# Shaping a nanobody against a DUF2188 domain

A phenylalanine sits on a strand of this target among valines, alanines and a tyrosine, with aspartates along the edge of the patch. The protein is a DUF2188 domain-containing protein from Microbacterium, and the binder is a nanobody. Every structure and binding outcome here is a prediction, with no experimental measurement behind it.

Target sequence: MNITWKQADHDVYVATRDGEYAGFVAVDGASHVLHDRHSRRLGSYPSLSAARSALESFGAPASASAHRPRRSARSRRRPSTARSR

Starting nanobody: QVQLQESGGGSVQAGGSLRLSCVASGSGLSITLADWYRQAPGKQRELVAGIFADGFTHYGDFVKGRFTISRDNAKNTVYLQMDSLKPEDTAVYYCAAYIRVRGRPSETYWGHGTQVTVSS

Residues are numbered sequentially along each chain, not by an antibody scheme. In the starting model, the nanobody's CDR2 lays F52 and F56 across the target's strands, while D54 pairs with target K6. From CDR3, R100 forms salt bridges with target D9 and D11. This design is the first lead. Each variant is built on the current lead and compared with it.

## 1. A53→P + S106→Q

With A53→P in CDR2 and S106→Q in CDR3, the modelled interface improves. Proline keeps alanine's contact with target D9 and adds A8. Glutamine retains serine's hydrogen bond to target D11 and is long enough to reach the backbone of D11 and V27 as well. Target S39 also switches hydrogen-bond partners, from the binder's D35 to its Y37.

A stiffer loop or a longer polar reach could be responsible, but the mutations arrive together. Both are carried forward.

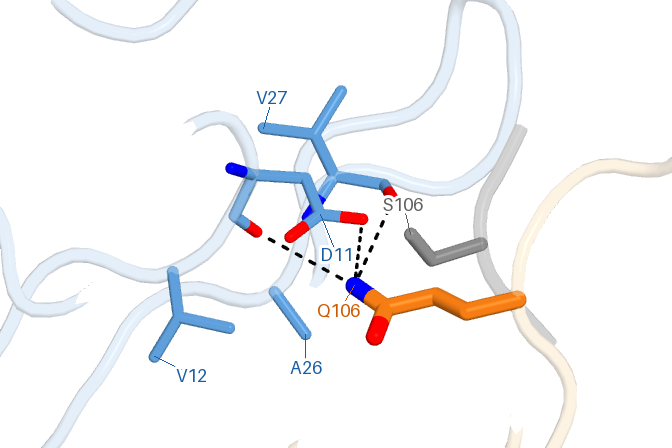
S106→Q beside target D11, V12, A26 and V27, with the old side chain gray, the new one orange and target residues blue. Dashes in these pictures mark polar contacts in a single prediction; the text goes by what most predictions agree on, which may be fewer bonds.

## 2. F52→L + P53→Y

Changing the CDR2 neighbours F52→L and P53→Y brings a large predicted loss. The variant cannot be placed on the target reliably. In the lead, F52 covers target V12, V14, Y21 and F24. Leucine may fill that hydrophobic patch poorly, or tyrosine may crowd the spot beside target A8 and D9. Neither is kept.

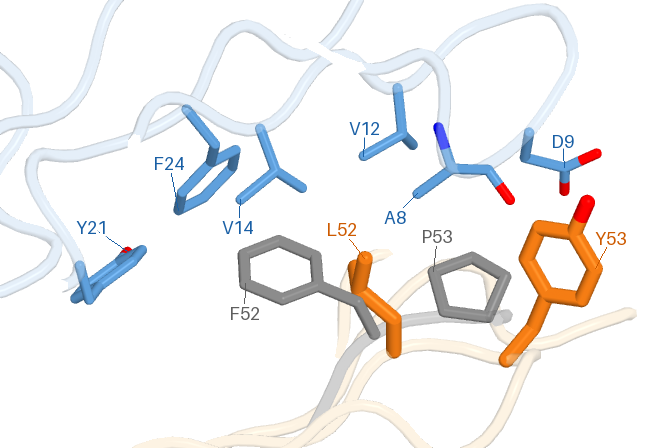
F52→L + P53→Y overlaid on the earlier pose, with target A8, D9, V12, V14, Y21 and F24.

## 3. F52→Y + Y98→S

F52→Y, paired with Y98→S in CDR3, is predicted to weaken binding sharply. No trustworthy pose emerges. The first mutation brings a hydroxyl to a greasy patch. The second removes a ring that rests on target F24, A26 and H35 and hydrogen-bonds to that histidine. Either could be costly.

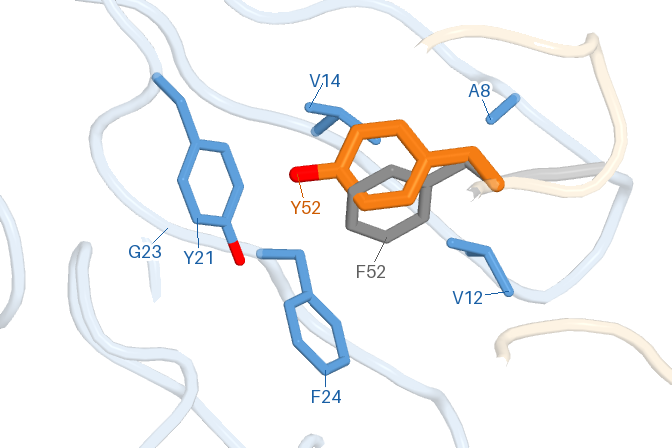
F52→Y overlaid on the earlier pose, near target V12, V14, Y21 and F24.

## 4. Y98→E

Predicted affinity falls steeply with Y98→E alone. Again the placement is uncertain, so only the old contacts can guide us. Glutamate probably offers too little nonpolar surface for target F24 and A26, and it brings a negative charge to a site already bordered by aspartates.

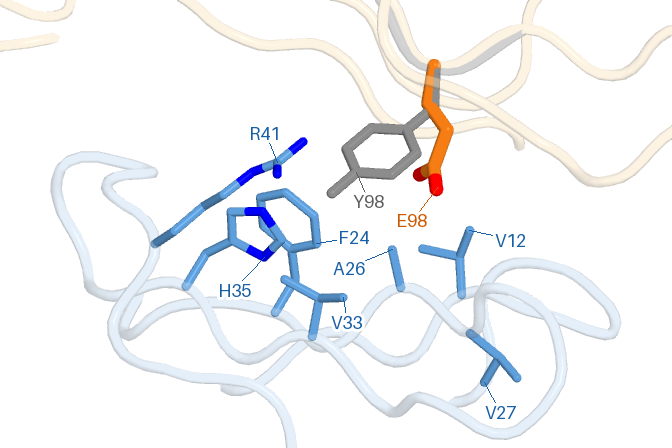
Y98→E overlaid on the earlier pose, near target F24, A26 and H35.

## 5. P105→K

The modelled interface deteriorates with P105→K in CDR3. Proline only grazes target D28 and G29, and lysine merely brushes D28 without forming a salt bridge. Meanwhile, the binder's Q106 loses its bond to the backbone of target D11, and its Y37 and L47 let go of target S39. Proline may matter mainly for the shape it gives the loop, and it stays.

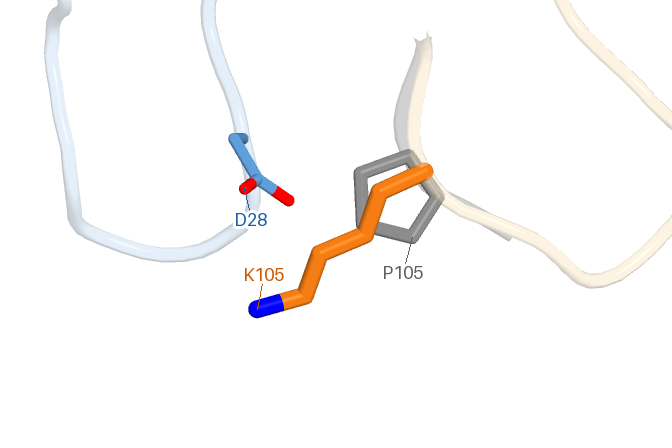
P105→K beside target D28, with the old binder overlaid on the new pose.

## 6. R100→G

R100→G in CDR3 produces a large predicted loss. Glycine cannot replace arginine's salt bridges to target D9 and D11, and it makes the loop more flexible. Both effects could explain why the model finds no convincing binding position.

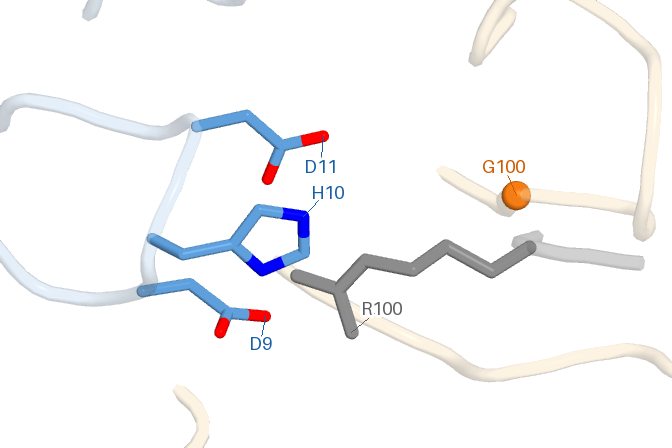
R100→G near target D9, H10 and D11.

## 7. T32→I

T32→I in CDR1 produces a large predicted gain. Threonine only skims target D9, whereas isoleucine packs against V12. Both side chains are β-branched, but isoleucine is larger and entirely nonpolar, a natural match for valine.

The pose shifts too. The binder's R104 gains a salt bridge to target D28, its D35 regains the bond to target S39, and its Y37 moves to the backbone of target H38. The benefit may owe much to this rearrangement. The variant becomes the current lead.

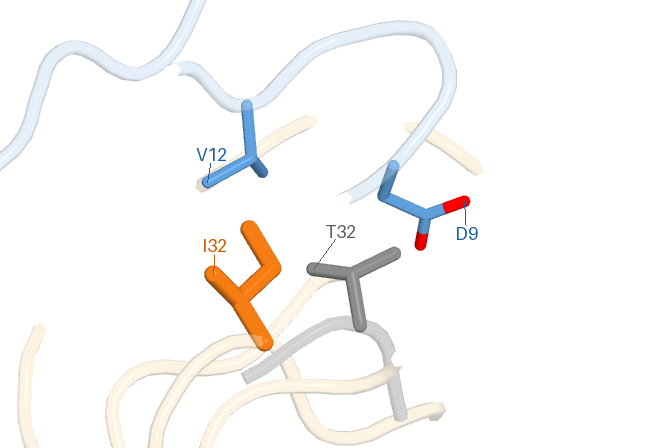
T32→I beside target D9 and V12.

## 8. D35→S

D35→S in CDR1 is predicted to strengthen binding. Aspartate hydrogen-bonds to target S39, while serine makes no lasting target contact, so the contacts alone do not explain the result. One possibility is that partly burying a carboxylate costs more than its hydrogen bond repays. S35 joins the lead.

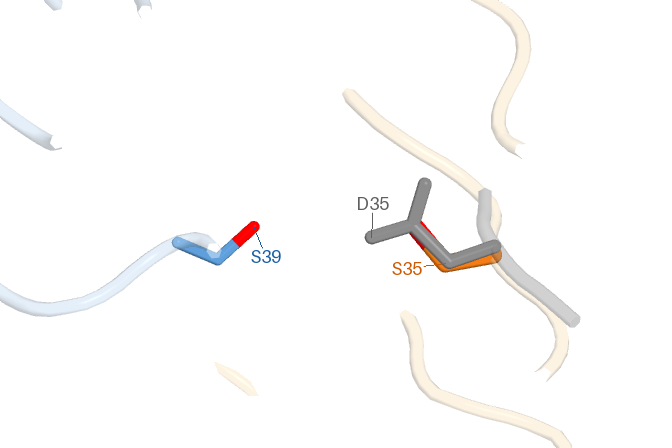
D35→S near target S39.

## 9. R100→H

With R100→H, predicted affinity falls. Histidine is shorter than arginine and mostly neutral, and the salt bridges to target D9 and D11 vanish. The pose shifts, and the binder's R104 loses target D28, although Q106 picks up contacts with target V27 and D28. Together with the glycine result, this suggests that the acidic turn calls for a long, positive side chain.

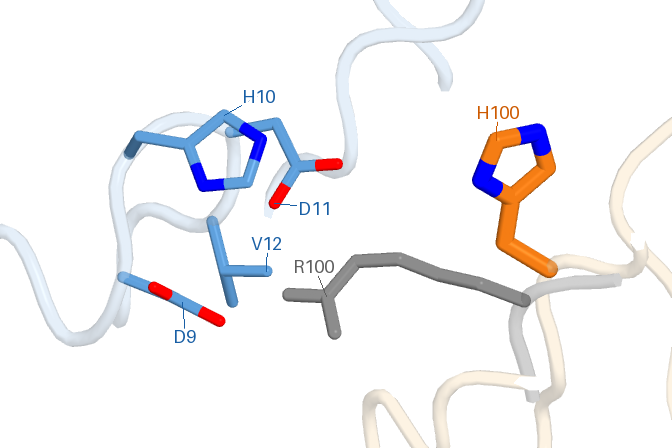
R100→H near target D9, H10, D11 and V12.

## 10. F56→H

Making F56→H in CDR2 leads to a predicted loss. Phenylalanine lies against target V14, T16 and Y21, but histidine makes only glancing contact with K6. As the pose moves, the binder's I32 and F52 both come off target V12. The smaller, more polar ring seems a poor cover for this surface, and new hydrogen bonds from the binder's Y37 do not make up for it.

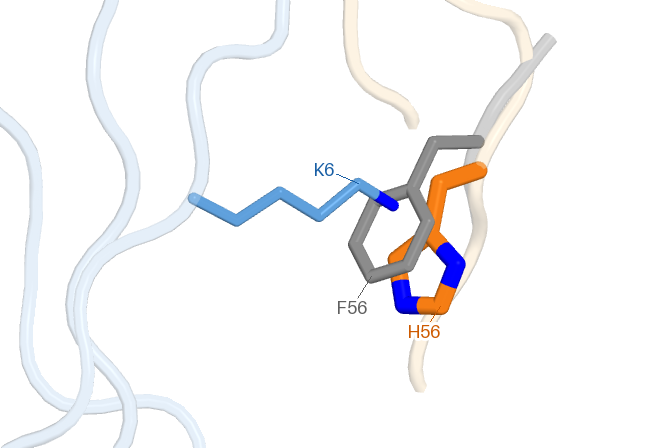
F56→H beside target K6, with the old binder overlaid on the new pose.

## 11. D54→I

The modelled interface deteriorates badly with D54→I in CDR2. Isoleucine still touches target A8 but cannot form aspartate's salt bridge with K6. The binder's F56 also slips off target Y21. The charge pair likely helps hold CDR2 in place, so D54 remains.

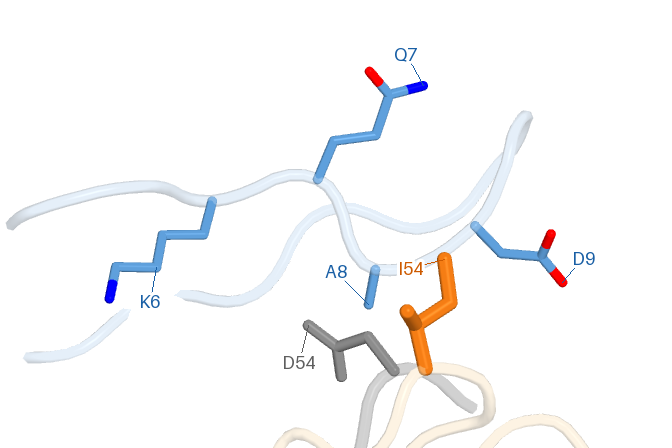
D54→I beside target K6, Q7, A8 and D9.

## 12. L33→E + F52→Y

Combining L33→E in CDR1 with F52→Y is predicted to weaken binding greatly. The model settles on no dependable pose. Both original residues contact target F24, and both replacements add polarity there, which plausibly disrupts the hydrophobic centre. Their separate effects are unknown.

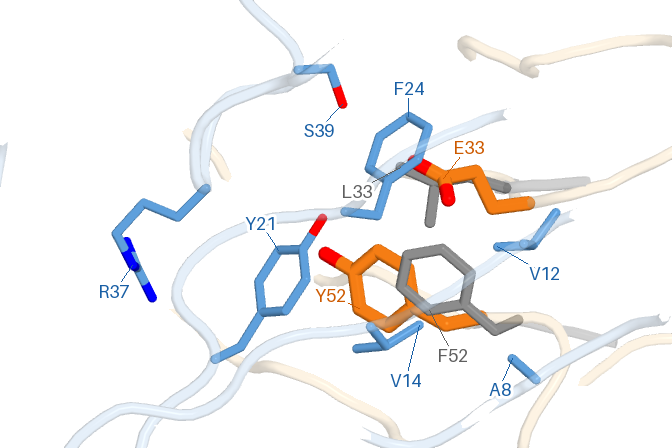
L33→E + F52→Y overlaid on the earlier pose, near target V12, V14, Y21 and F24.

## 13. D54→N + Y98→I

Predicted affinity drops far below the lead's with D54→N + Y98→I. N54 gains a backbone hydrogen bond to target A8 but has no charge to pair with K6. I98 keeps target F24 while giving up A26 and H35. The binder's R100 and R104 also lose their salt bridges to target D9 and D28, respectively. Either mutation could contribute, and both are dropped.

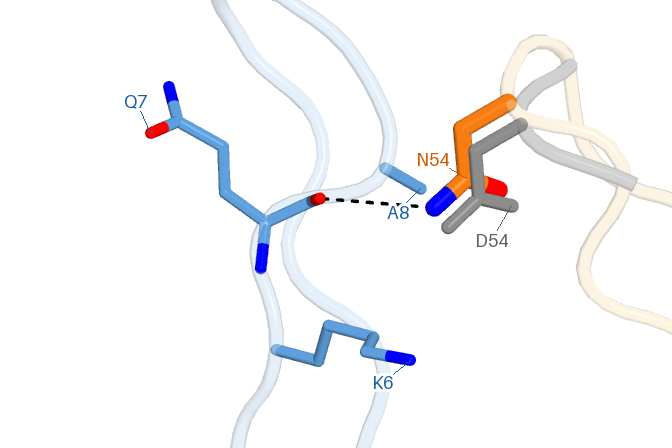
D54→N beside target K6, Q7 and A8.

## 14. Y98→W

Y98→W gives a predicted loss. Tryptophan retains target F24, A26 and H35 and extends to V33 and R41. However, the binder's R104 loses target D28, and its P105 leaves target A26. The larger ring may displace the rest of CDR3, outweighing the extra surface it covers.

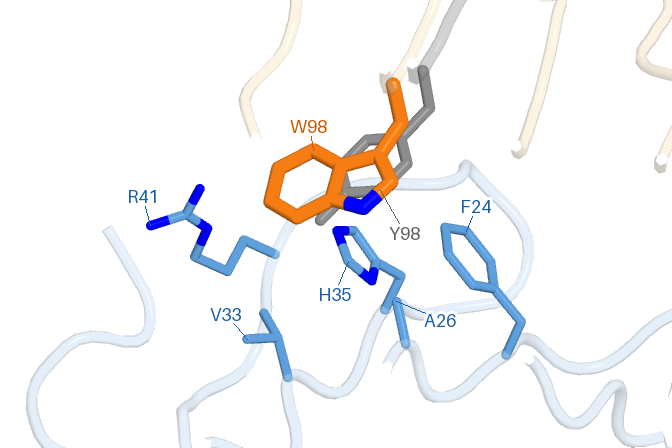
Y98→W among target F24, A26, V33, H35 and R41.

## 15. I32→T

When I32→T restores the starting residue, the modelled interface deteriorates markedly. Threonine still contacts target V12, so simply touching that valine is not enough. What disappears lies in CDR3: R104's salt bridge to target D28 and P105's contact with target A26. Isoleucine appears to support the pose that allows these interactions, and it stays.

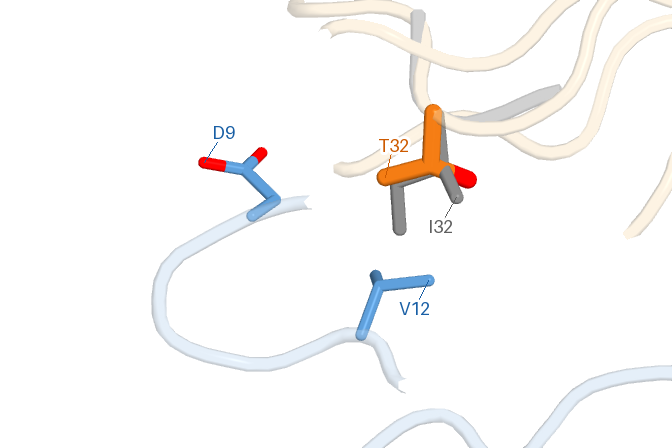
I32→T beside target D9 and V12.

## 16. Y98→L + G103→S

The CDR3 pair Y98→L + G103→S results in a large predicted loss. Leucine contacts target V12 and F24 but abandons A26 and H35. Glycine's faint contact with target D11 is gone with serine. The pose shifts, and the binder's F52 loses target V12 and F24. This fits a preference for tyrosine at 98, though losing glycine's flexibility could also matter.

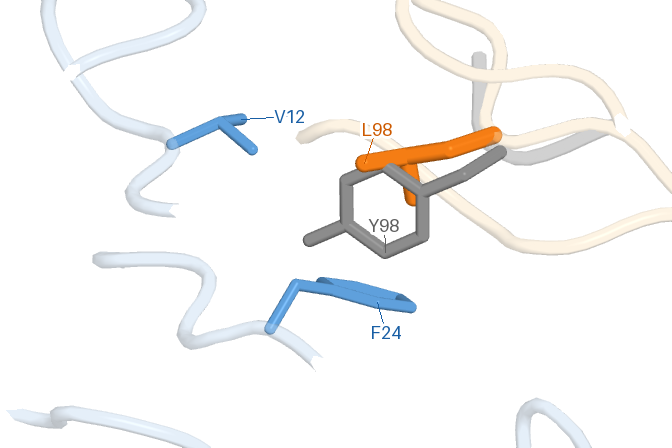
Y98→L beside target V12 and F24, with the old binder overlaid on the new pose.

## What this target wants

The best design is variant 8, which carries T32→I + D35→S + A53→P + S106→Q. Its interface is modelled with confidence, and it is predicted to bind much more strongly than the starting nanobody.

Final nanobody: QVQLQESGGGSVQAGGSLRLSCVASGSGLSIILASWYRQAPGKQRELVAGIFPDGFTHYGDFVKGRFTISRDNAKNTVYLQMDSLKPEDTAVYYCAAYIRVRGRPQETYWGHGTQVTVSS

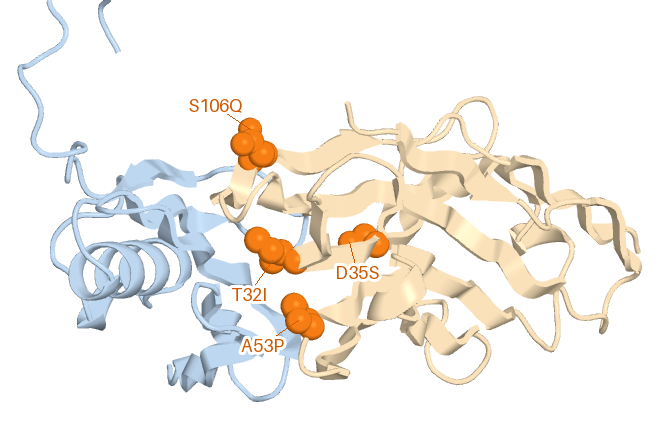
The final complex, with the target pale blue, the binder pale orange and side chains that differ from the start as orange spheres.

The predictions favor a hydrophobic centre. On the binder, that means isoleucine at 32 against target V12, phenylalanine at 56 over target V14, T16 and Y21, and tyrosine at 98 on target F24, A26 and H35. The binder's L33 and F52 complete the cover around target F24, although neither is changed alone.

Around that centre, they favor complementary charges: binder D54 for target K6, R100 for target D9 and D11, and R104 for target D28, the last supported only indirectly. Proline at 105 and a small, neutral serine at 35 also suit the models, while P53 and Q106 are supported only as a pair.

The models argue against adding polarity to the centre, removing the charge at 54 or 100, or replacing tyrosine at 98, even with a larger ring. Extra contacts at one position are a poor trade when they come with the loss of CDR3's hold elsewhere.